Designing a minibinder against a glutaredoxin domain-containing protein

The target was a glutaredoxin domain-containing protein from an Actinomycetota bacterium.

Target sequence: MSDVTVYSTRLCPYCFQARRLLRRHGVEWEEHRLSRRSRERLAELSQGGRTFPQVLIDGRSVGGFAELRGLDRDGTLRQMLGRA

Starting binder sequence: SLPKNLSPKELREKIKYLMEEIRALYRAAVRYEAEDDDEAADRLEDRVEQLMERIFDLADYLSELLGDGDGTIIDEIMKKLAKILDEAIEEAQ

In silico complex, binder last:
């Protein structure tokens, strides 16, 4: 079972969409809400990401929502989550 | 609850209405935060998040009805919401 982490912030439309996408895969994730001002901390935690959300799978950053959606659309996300 | 009998036009009108509610609520939340009333600000922001969830439920249904496999409708709505939140902050100034 993959270890999924999401770094999010409050009132973030892309964060809502990332959660909805992960829910559709039936996975659980650990979510950490950060201040919108926490760009350097976000970058440290997400291996360089400076926008919200940032998603990690098994400790590796996959990026934000656009990257997550791209992985979903080409079937890679399903493989990373052990669902394929 | 999702009103499944709405046309695409009615769905867009409902989404637009909810977005204007979000604008007003968030403008007020920013003003309460500036007055150090964090409890009132938090309450309004919780309501904003509830309305965002409802908007995305309606948007998912609209996207399904129109066969939007590229997610163009969802992308449009996300961009509009981000803009509304920014504008509400400026309006609260």
């Amino acid at each position: 079972m993959s270890d999924v982490t999401v770094y999010s912030t409050r009132l973030c439309p892309y964060c809502f969409q990332a959660r909805r996408l992960l829910r559709r895969h039936g996975v659980e994730w650990e979510e950490h809400r950060l201040s919108r001002r926490s760009r350097e901390r976000l970058a440290e935690l997400s291996q360089g990401g400076r926008t919200f959300p940032q998603v990690l799978i098994d400790g590796r950053s996959v990026g934000g929502f656009a990257e997550l959606r791209g992985l979903d659309r080409d079937g890679t996300l399903r493989q990373m989550l052990g669902r394929a | 609850s999702l009103p499944k009998n709405l046309s695409p036009k009615e769905l867009r009108e409902k989404i637009k209405y909810l977005m204007e509610e979000i604008r007003a609520l968030y403008r007020a939340a920013v003003r309460y935060e500036a007055e150090d009333d964090d409890e009132a600000a938090d309450r309004l922001e919780d309501r904003v998040e509830q309305l965002m969830e409802r908007i995305f439920d309606l948007a998912d249904y609209l996207s399904e009805l129109l066969g939007d496999g590229d997610g163009t409708i969802i992308d449009e709505i996300m961009k509009k919401l981000a803009k509304i939140l920014d504008e509400a902050i400026e309006e609260a100034q």

Every structure and binding outcome described here was predicted by computation rather than measured.

The first design combined D70Q and D75K. In the starting binder, which served as the working design, loop residue Asp70 made a backbone hydrogen bond to the target's Arg73, and Asp75 in helix 3 formed a salt bridge with the target's Arg69. Introducing the pair greatly decreased predicted affinity. No reliable binding arrangement emerged. Removing two negative charges and adding a positive one beside two arginines probably made the surfaces less compatible.

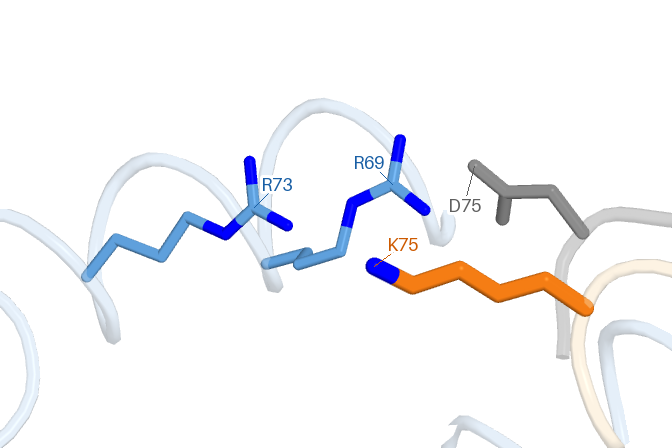
D75K beside the target's Arg69 and Arg73, with the old side chain gray, the new one orange and target residues blue. Each close-up shows one of several predicted models, with close polar atoms joined by dashes; a bond that most other predictions lack is treated as absent in the text.

The next design paired D46S with D75N. Asp46 in helix 2 had formed a salt bridge with the target's Arg10, and Asp75 with its Arg69. With these edits, the binder was predicted to grip the target about as well as before, and the working design stayed. Ser46 made no lasting contact, while Asn75 hydrogen-bonded to Arg69. A neutral polar partner apparently sufficed there, and the binder's other acids near Arg10 may have made Asp46 dispensable.

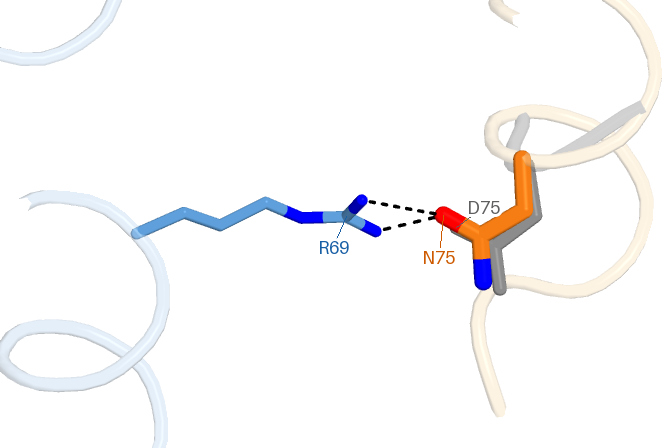
D75N near the target's Arg69, with the old binder laid onto the new pose.

D57W and M78N came next. Asp57 in helix 2 had paired with the target's Arg20, while Met78 in helix 3 lay against its Pro13, Tyr14, Gln17 and Phe65. Predicted binding was worse than that of the working design. Trp57 found no stable partner, and Asn78 reached only Pro13 and Tyr14. Either the lost salt bridge or a polar amide on a largely hydrophobic patch could have been responsible.

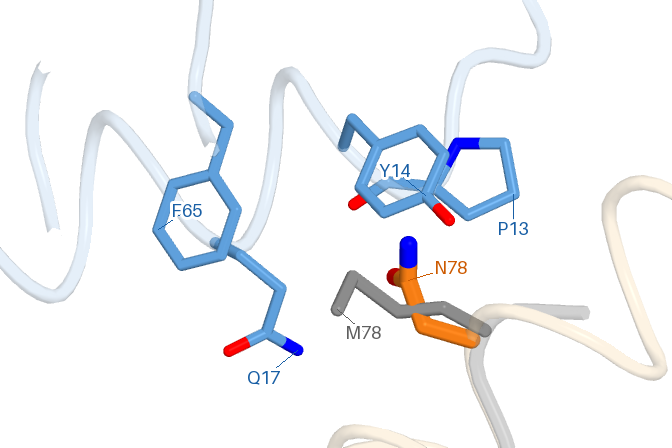
M78N with the target's Pro13, Tyr14, Gln17 and Phe65.

Another design carried Y26E and I74N. Tyr26 in helix 1 had rested on the target's Leu11, and Ile74 in helix 3 on its Gln17. Modelled engagement of the target waned. Glu26 still touched Leu11, and Asn74 hydrogen-bonded to Gln17, but the binder's Glu49 lost its hydrogen bond to the Leu11 backbone. Both edits put polar groups where hydrophobic surface had been, and the cost of shedding their water may have outweighed the new bond.

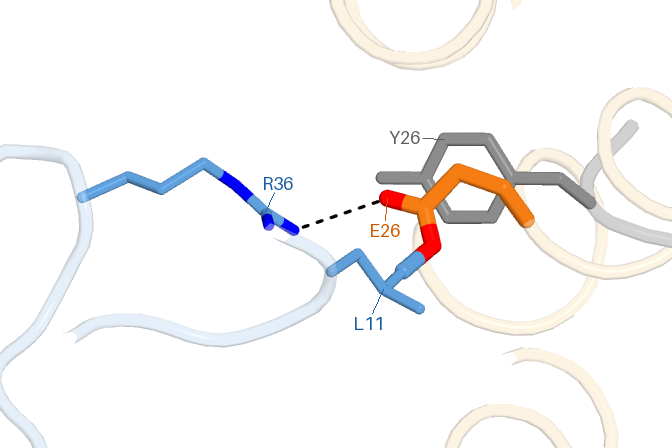
Y26E with the target's Leu11 and Arg36.

D60A and D75A replaced two acids, Asp60 in helix 2 and Asp75 in helix 3, which had formed salt bridges with the target's Arg20 and Arg69, respectively. When both went into the binder, predicted affinity fell sharply. The model could not place the binder with confidence. Alanine offers neither a charge nor a side-chain hydrogen bond, so unlike Asn75, Ala75 could not have partnered Arg69, although each edit's share of the loss was unknown.

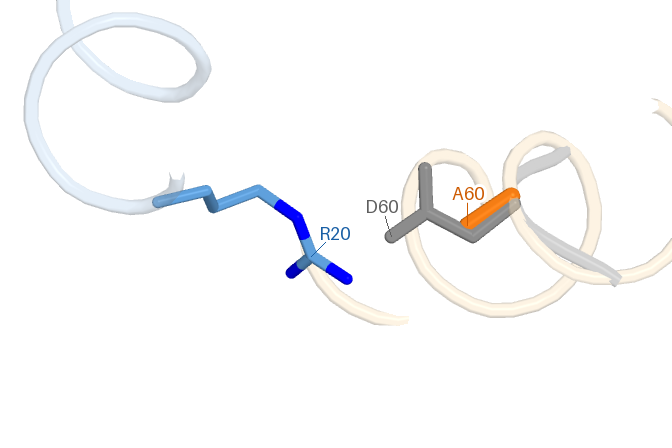
D60A near the target's Arg20, with the variant laid onto the earlier design's pose.

M52L and F56L changed neighboring turns of helix 2. Met52 had packed against the target's Leu11 and Phe16, and Phe56 against its Pro13, Phe16, Gln17 and Arg20. Introducing the two leucines greatly decreased computed affinity. Again there was no dependable pose to inspect. Since all these side chains are hydrophobic, shape was the likelier problem: leucine has neither methionine's flexible reach nor phenylalanine's broad face.

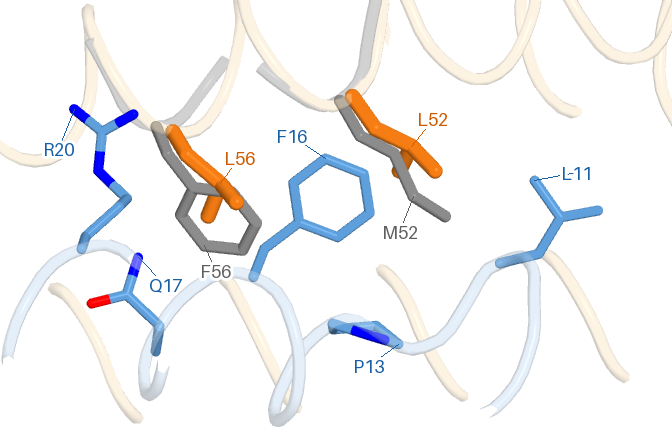
F56L and M52L with the target's Leu11, Pro13, Phe16, Gln17 and Arg20, the variant laid onto the earlier design's pose.

F56L was then paired with L81I. Phe56 had spanned the target's surface from Pro13 to Arg20, whereas Leu81 in helix 3 only grazed Pro13. With these edits, the binder was expected to grip the target less well. Leu56 touched only Phe16, Ile81 settled against Pro13, and the binder's Glu53 lost its salt bridge to Arg20. Leucine seemed a poor fit at position 56, and the milder loss hinted that M52L had contributed to the previous result.

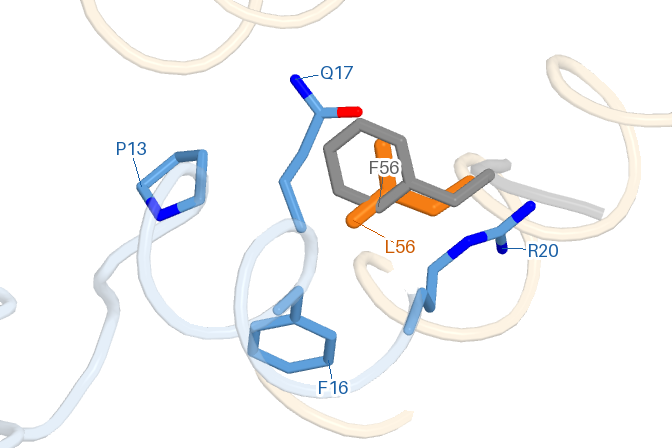
F56L with the target's Pro13, Phe16, Gln17 and Arg20.

The following design combined D60M and L85R. Asp60 had paired with the target's Arg20, and Leu85 in helix 3 had leaned on its Leu11. Predicted binding was far better than that of the working design, and this variant took its place. Met60 hardly reached Arg20. Arg85 hydrogen-bonded to the Leu11 backbone and packed against Leu11, Pro13 and Arg36, despite sharing a positive charge with the last.

Nearby, the binder's Glu33 and Asp38 gained salt bridges to the target's Arg10, and Asp42 gained one to its Arg33, while Asp46 let go of Arg10. Arginine combines a long nonpolar stem with a hydrogen-bonding tip, which plausibly suited a loop exposing both leucine and backbone, though the two edits were not separated.

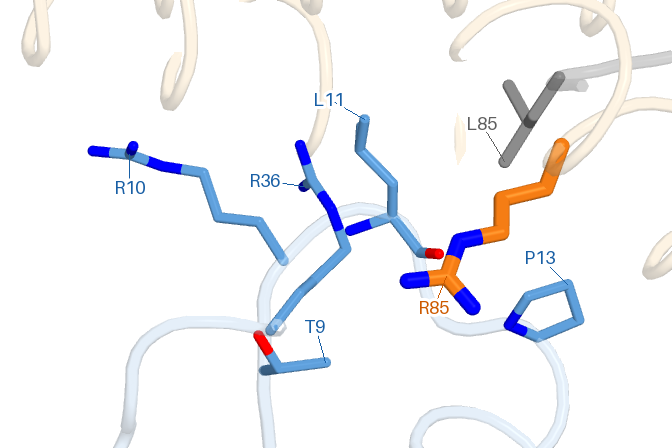
L85R with the target's Arg10, Leu11, Pro13 and Arg36.

Y26F and E45A were tried on this new background. Tyr26 touched the target's Leu11, and Glu45 in helix 2 lay against its Arg10 and Leu11, hydrogen-bonding to the Leu11 backbone. Modelled engagement persisted essentially unchanged, and neither edit was kept. Phe26 covered Leu11 and Pro13, while Ala45 kept the packing without the hydrogen bond. The binder's Ala29 and Val48 also met Leu11 as Arg85 lost some packing, so gains may have balanced losses.

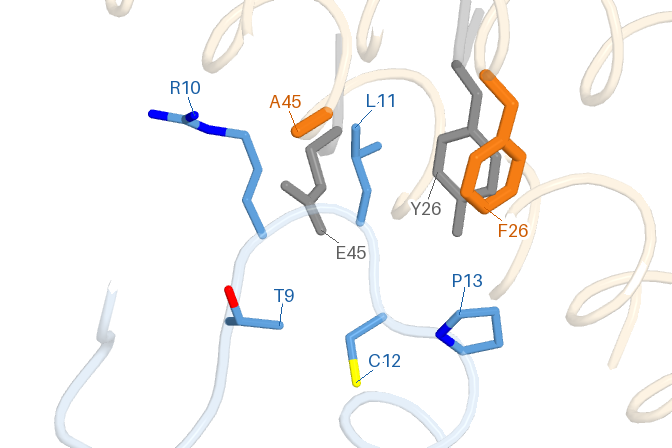
E45A and Y26F with the target's Arg10, Leu11, Cys12 and Pro13.

Next came E49Q and R85M. Glu49 in helix 2 now touched the target's Phe16 and paired with its Arg19, while Arg85 held the Leu11 backbone and lay against Leu11, Pro13 and Arg36. When these edits went in, predicted affinity fell steeply. Met85 packed on Leu11 and Pro13 without a hydrogen bond, and Gln49 bonded to the Leu11 backbone instead. The binder shifted, losing the salt bridges from its Glu33, Asp38 and Asp42. This suggested that Arg85 helped position those acids, although E49Q could also have contributed.

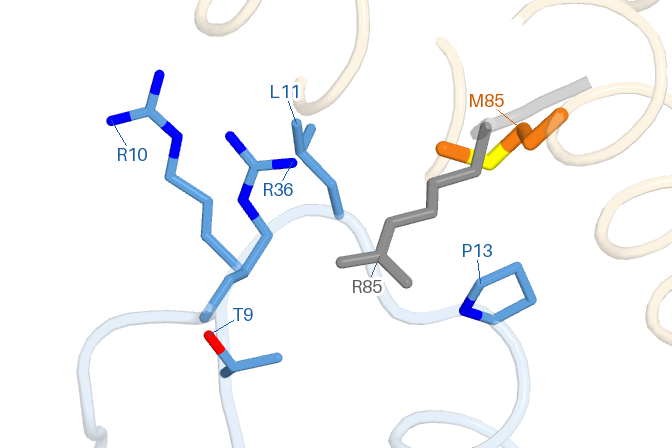
R85M with the target's Arg10, Leu11, Pro13 and Arg36.

E33K and E45D both lay near the target's Arg10. Glu33 in helix 1 had formed salt bridges with Arg10 and Arg36, and Glu45 had packed on Arg10 and Leu11 while bonding to the Leu11 backbone. Introducing them greatly decreased predicted affinity. Asp45 preserved the glutamate's contacts, but Lys33 had no consistent partner. The binder moved, and its distant Asp57 and Asp70 lost their holds on the target's Arg20 and Arg73. Reversing a charge between two arginines was the likelier cause.

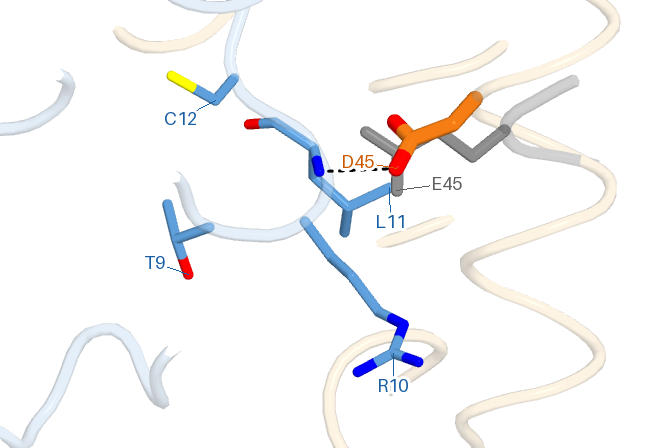
E45D with the target's Arg10, Leu11 and Cys12.

E45D was then combined with M78V. Glu45 held the target's Arg10 and Leu11 as before, and Met78 covered its Pro13, Tyr14 and Gln17. With this pair, the binder was predicted to grip the target better, and it became the working design. Both shorter side chains kept their predecessors' contacts. The binder's Ala29 reached Leu11, and its Asp70 gained a backbone hydrogen bond to Arg69 and a salt bridge to Arg73. Making the same contacts with less flexible side chains may have helped, though neither edit could be credited alone. The result also pointed to E33K as the earlier liability.

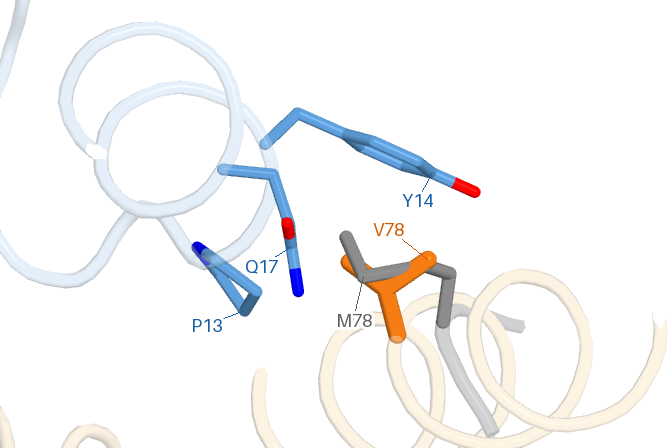
M78V with the target's Pro13, Tyr14 and Gln17.

Another design carried D45E and I89E. Asp45 lay against the target's Arg10 and Leu11 and bonded to the Leu11 backbone, while Ile89 in helix 3 packed against its Arg36. Computed binding was worse than that of the working design. Yet Glu45 kept those contacts and added salt bridges to Arg10 and Arg33, and Glu89 formed one with Arg36. The contacts did not explain the loss, though exposed salt bridges often gain little over contact with water.

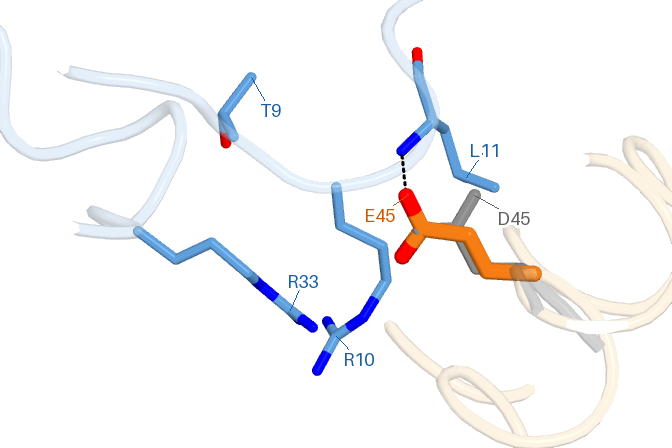
D45E with the target's Arg10, Leu11 and Arg33.

M60D and G71D followed. Met60 only brushed the target's Arg20, as loop residue Gly71 did its Arg69. Predicted engagement stayed about level, so the working design stood. Asp60 regained its salt bridge to Arg20, and Asp71 paired with Arg69 and Arg73, but the binder's Asp70 lost both of those partners. One loop acid had apparently just replaced another. The tolerance of Asp60 also suggested that L85R had driven the earlier large gain.

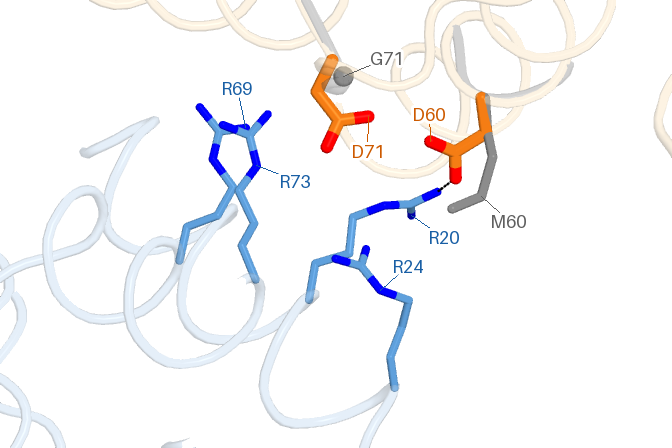
G71D and M60D with the target's Arg20, Arg24, Arg69 and Arg73.

E49M and E53Y altered helix 2. Glu49 had paired with the target's Arg19, and Glu53 with its Arg20 and Arg23 while also touching Phe16. When both went into the binder, predicted affinity held, and they were not retained. Met49 and Tyr53 each packed against Phe16. Their salt bridges were gone, as was the one from the binder's Asp57 to Arg20, so covering the aromatic ring may have compensated for the lost charge pairs.

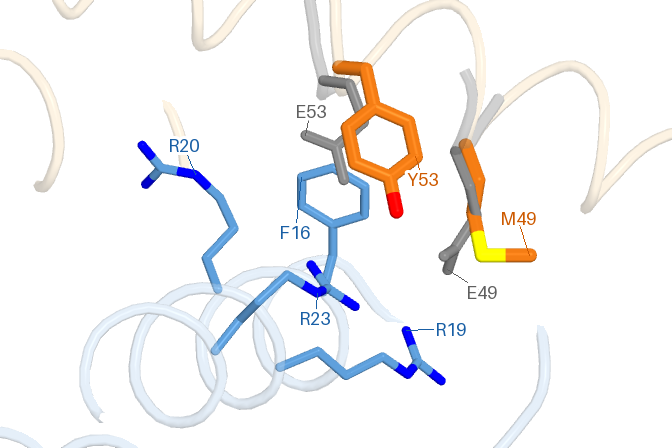
E53Y and E49M with the target's Phe16, Arg19, Arg20 and Arg23.

F56I was paired with D70E. Phe56 lay against the target's Phe16, Gln17 and Arg20, with a backbone hydrogen bond to Arg20, while Asp70 held its Arg69 and Arg73. Introducing these edits left expected affinity about unchanged, and the working design remained. Ile56 touched only Arg20, and Glu70 kept only the backbone bond to Arg69. The thinner contacts did not account for this tolerance. An aromatic ring was evidently not essential here, perhaps because the interface had changed since leucine was tried.

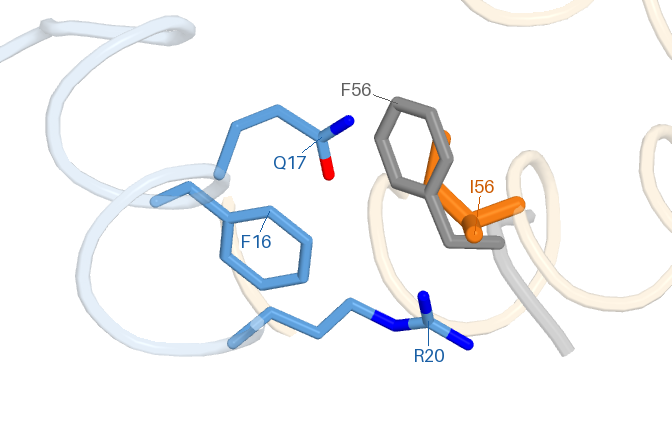
F56I with the target's Phe16, Gln17 and Arg20.

D45A and A82S came next. Asp45 packed on the target's Arg10 and Leu11 and bonded to the Leu11 backbone, and Ala82 in helix 3 sat against its Tyr14. With these edits, the binder's modelled grip weakened. Ala45 kept the packing but lost the hydrogen bond, and Ser82 only skimmed Pro13 and Tyr14. Because Ala45 had been tolerated alongside Y26F, the polar serine at a hydrophobic contact may have shared the blame.

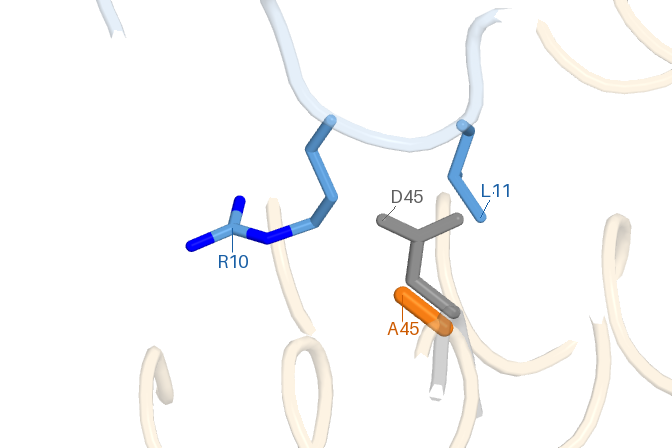
D45A with the target's Arg10 and Leu11.

M60D was also combined with K79E. Met60 made only slight contact with the target's Arg20, as did Lys79 in helix 3 with its Tyr14. Predicted binding was on par with that of the working design, which was kept. Asp60 again formed a salt bridge with Arg20, and Glu79 remained at the fringe of Tyr14. Both positions seemed too peripheral for their charge to matter much.

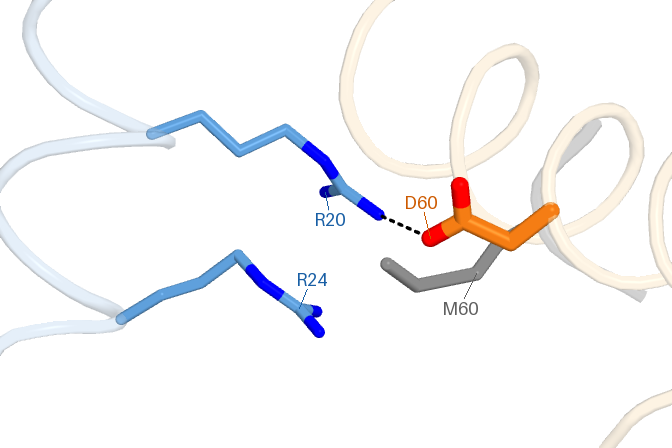
M60D with the target's Arg20 and Arg24.

The best design overall carried E45D, D60M, M78V and L85R. It had a confidently modelled interface and was predicted to bind far better than the starting binder.

Final binder sequence: SLPKNLSPKELREKIKYLMEEIRALYRAAVRYEAEDDDEAADRLDDRVEQLMERIFDLAMYLSELLGDGDGTIIDEIVKKLAKIRDEAIEEAQ

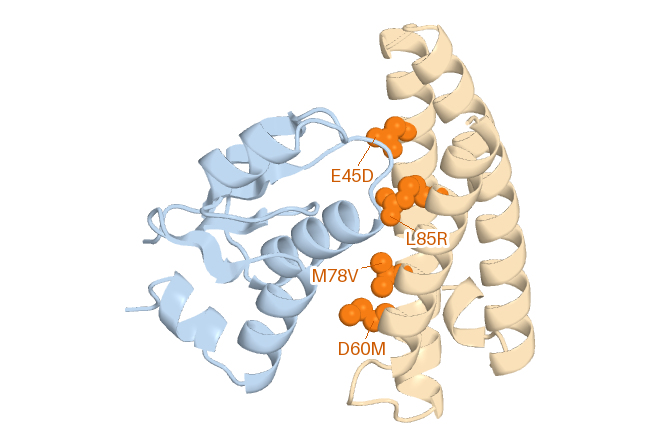
The whole final complex, with the target pale blue, the binder pale orange and side chains that differ from the start as orange spheres.

The predictions favored a binder that surrounds the target's Leu11 loop with both packing and hydrogen bonds. Binder Arg85 and Asp45 bonded to the loop's backbone, while an aromatic residue at position 26 lay against the leucine. Acids at binder positions 33, 38 and 42 met the target's Arg10, Arg33 and Arg36. Over the target's Pro13, Tyr14 and Phe16, the predictions favored nonpolar side chains: Met52, Phe56 (with isoleucine tolerated), a compact Val78 and Ala82. Binder position 75 appeared to need an acid or a hydrogen-bonding amide facing the target's Arg69, while positions 49, 53, 60 and 79 accepted alternatives.

Since the edits came in pairs, the cautions are inferences. The predictions disfavored lysine at binder position 33 or 75, alanine at 75, leucine at 56, methionine in place of Arg85, and polar replacements at 26, 74, 78, 82 and 89. Although the target's surface was rich in arginine, extra salt bridges did not by themselves improve predicted binding.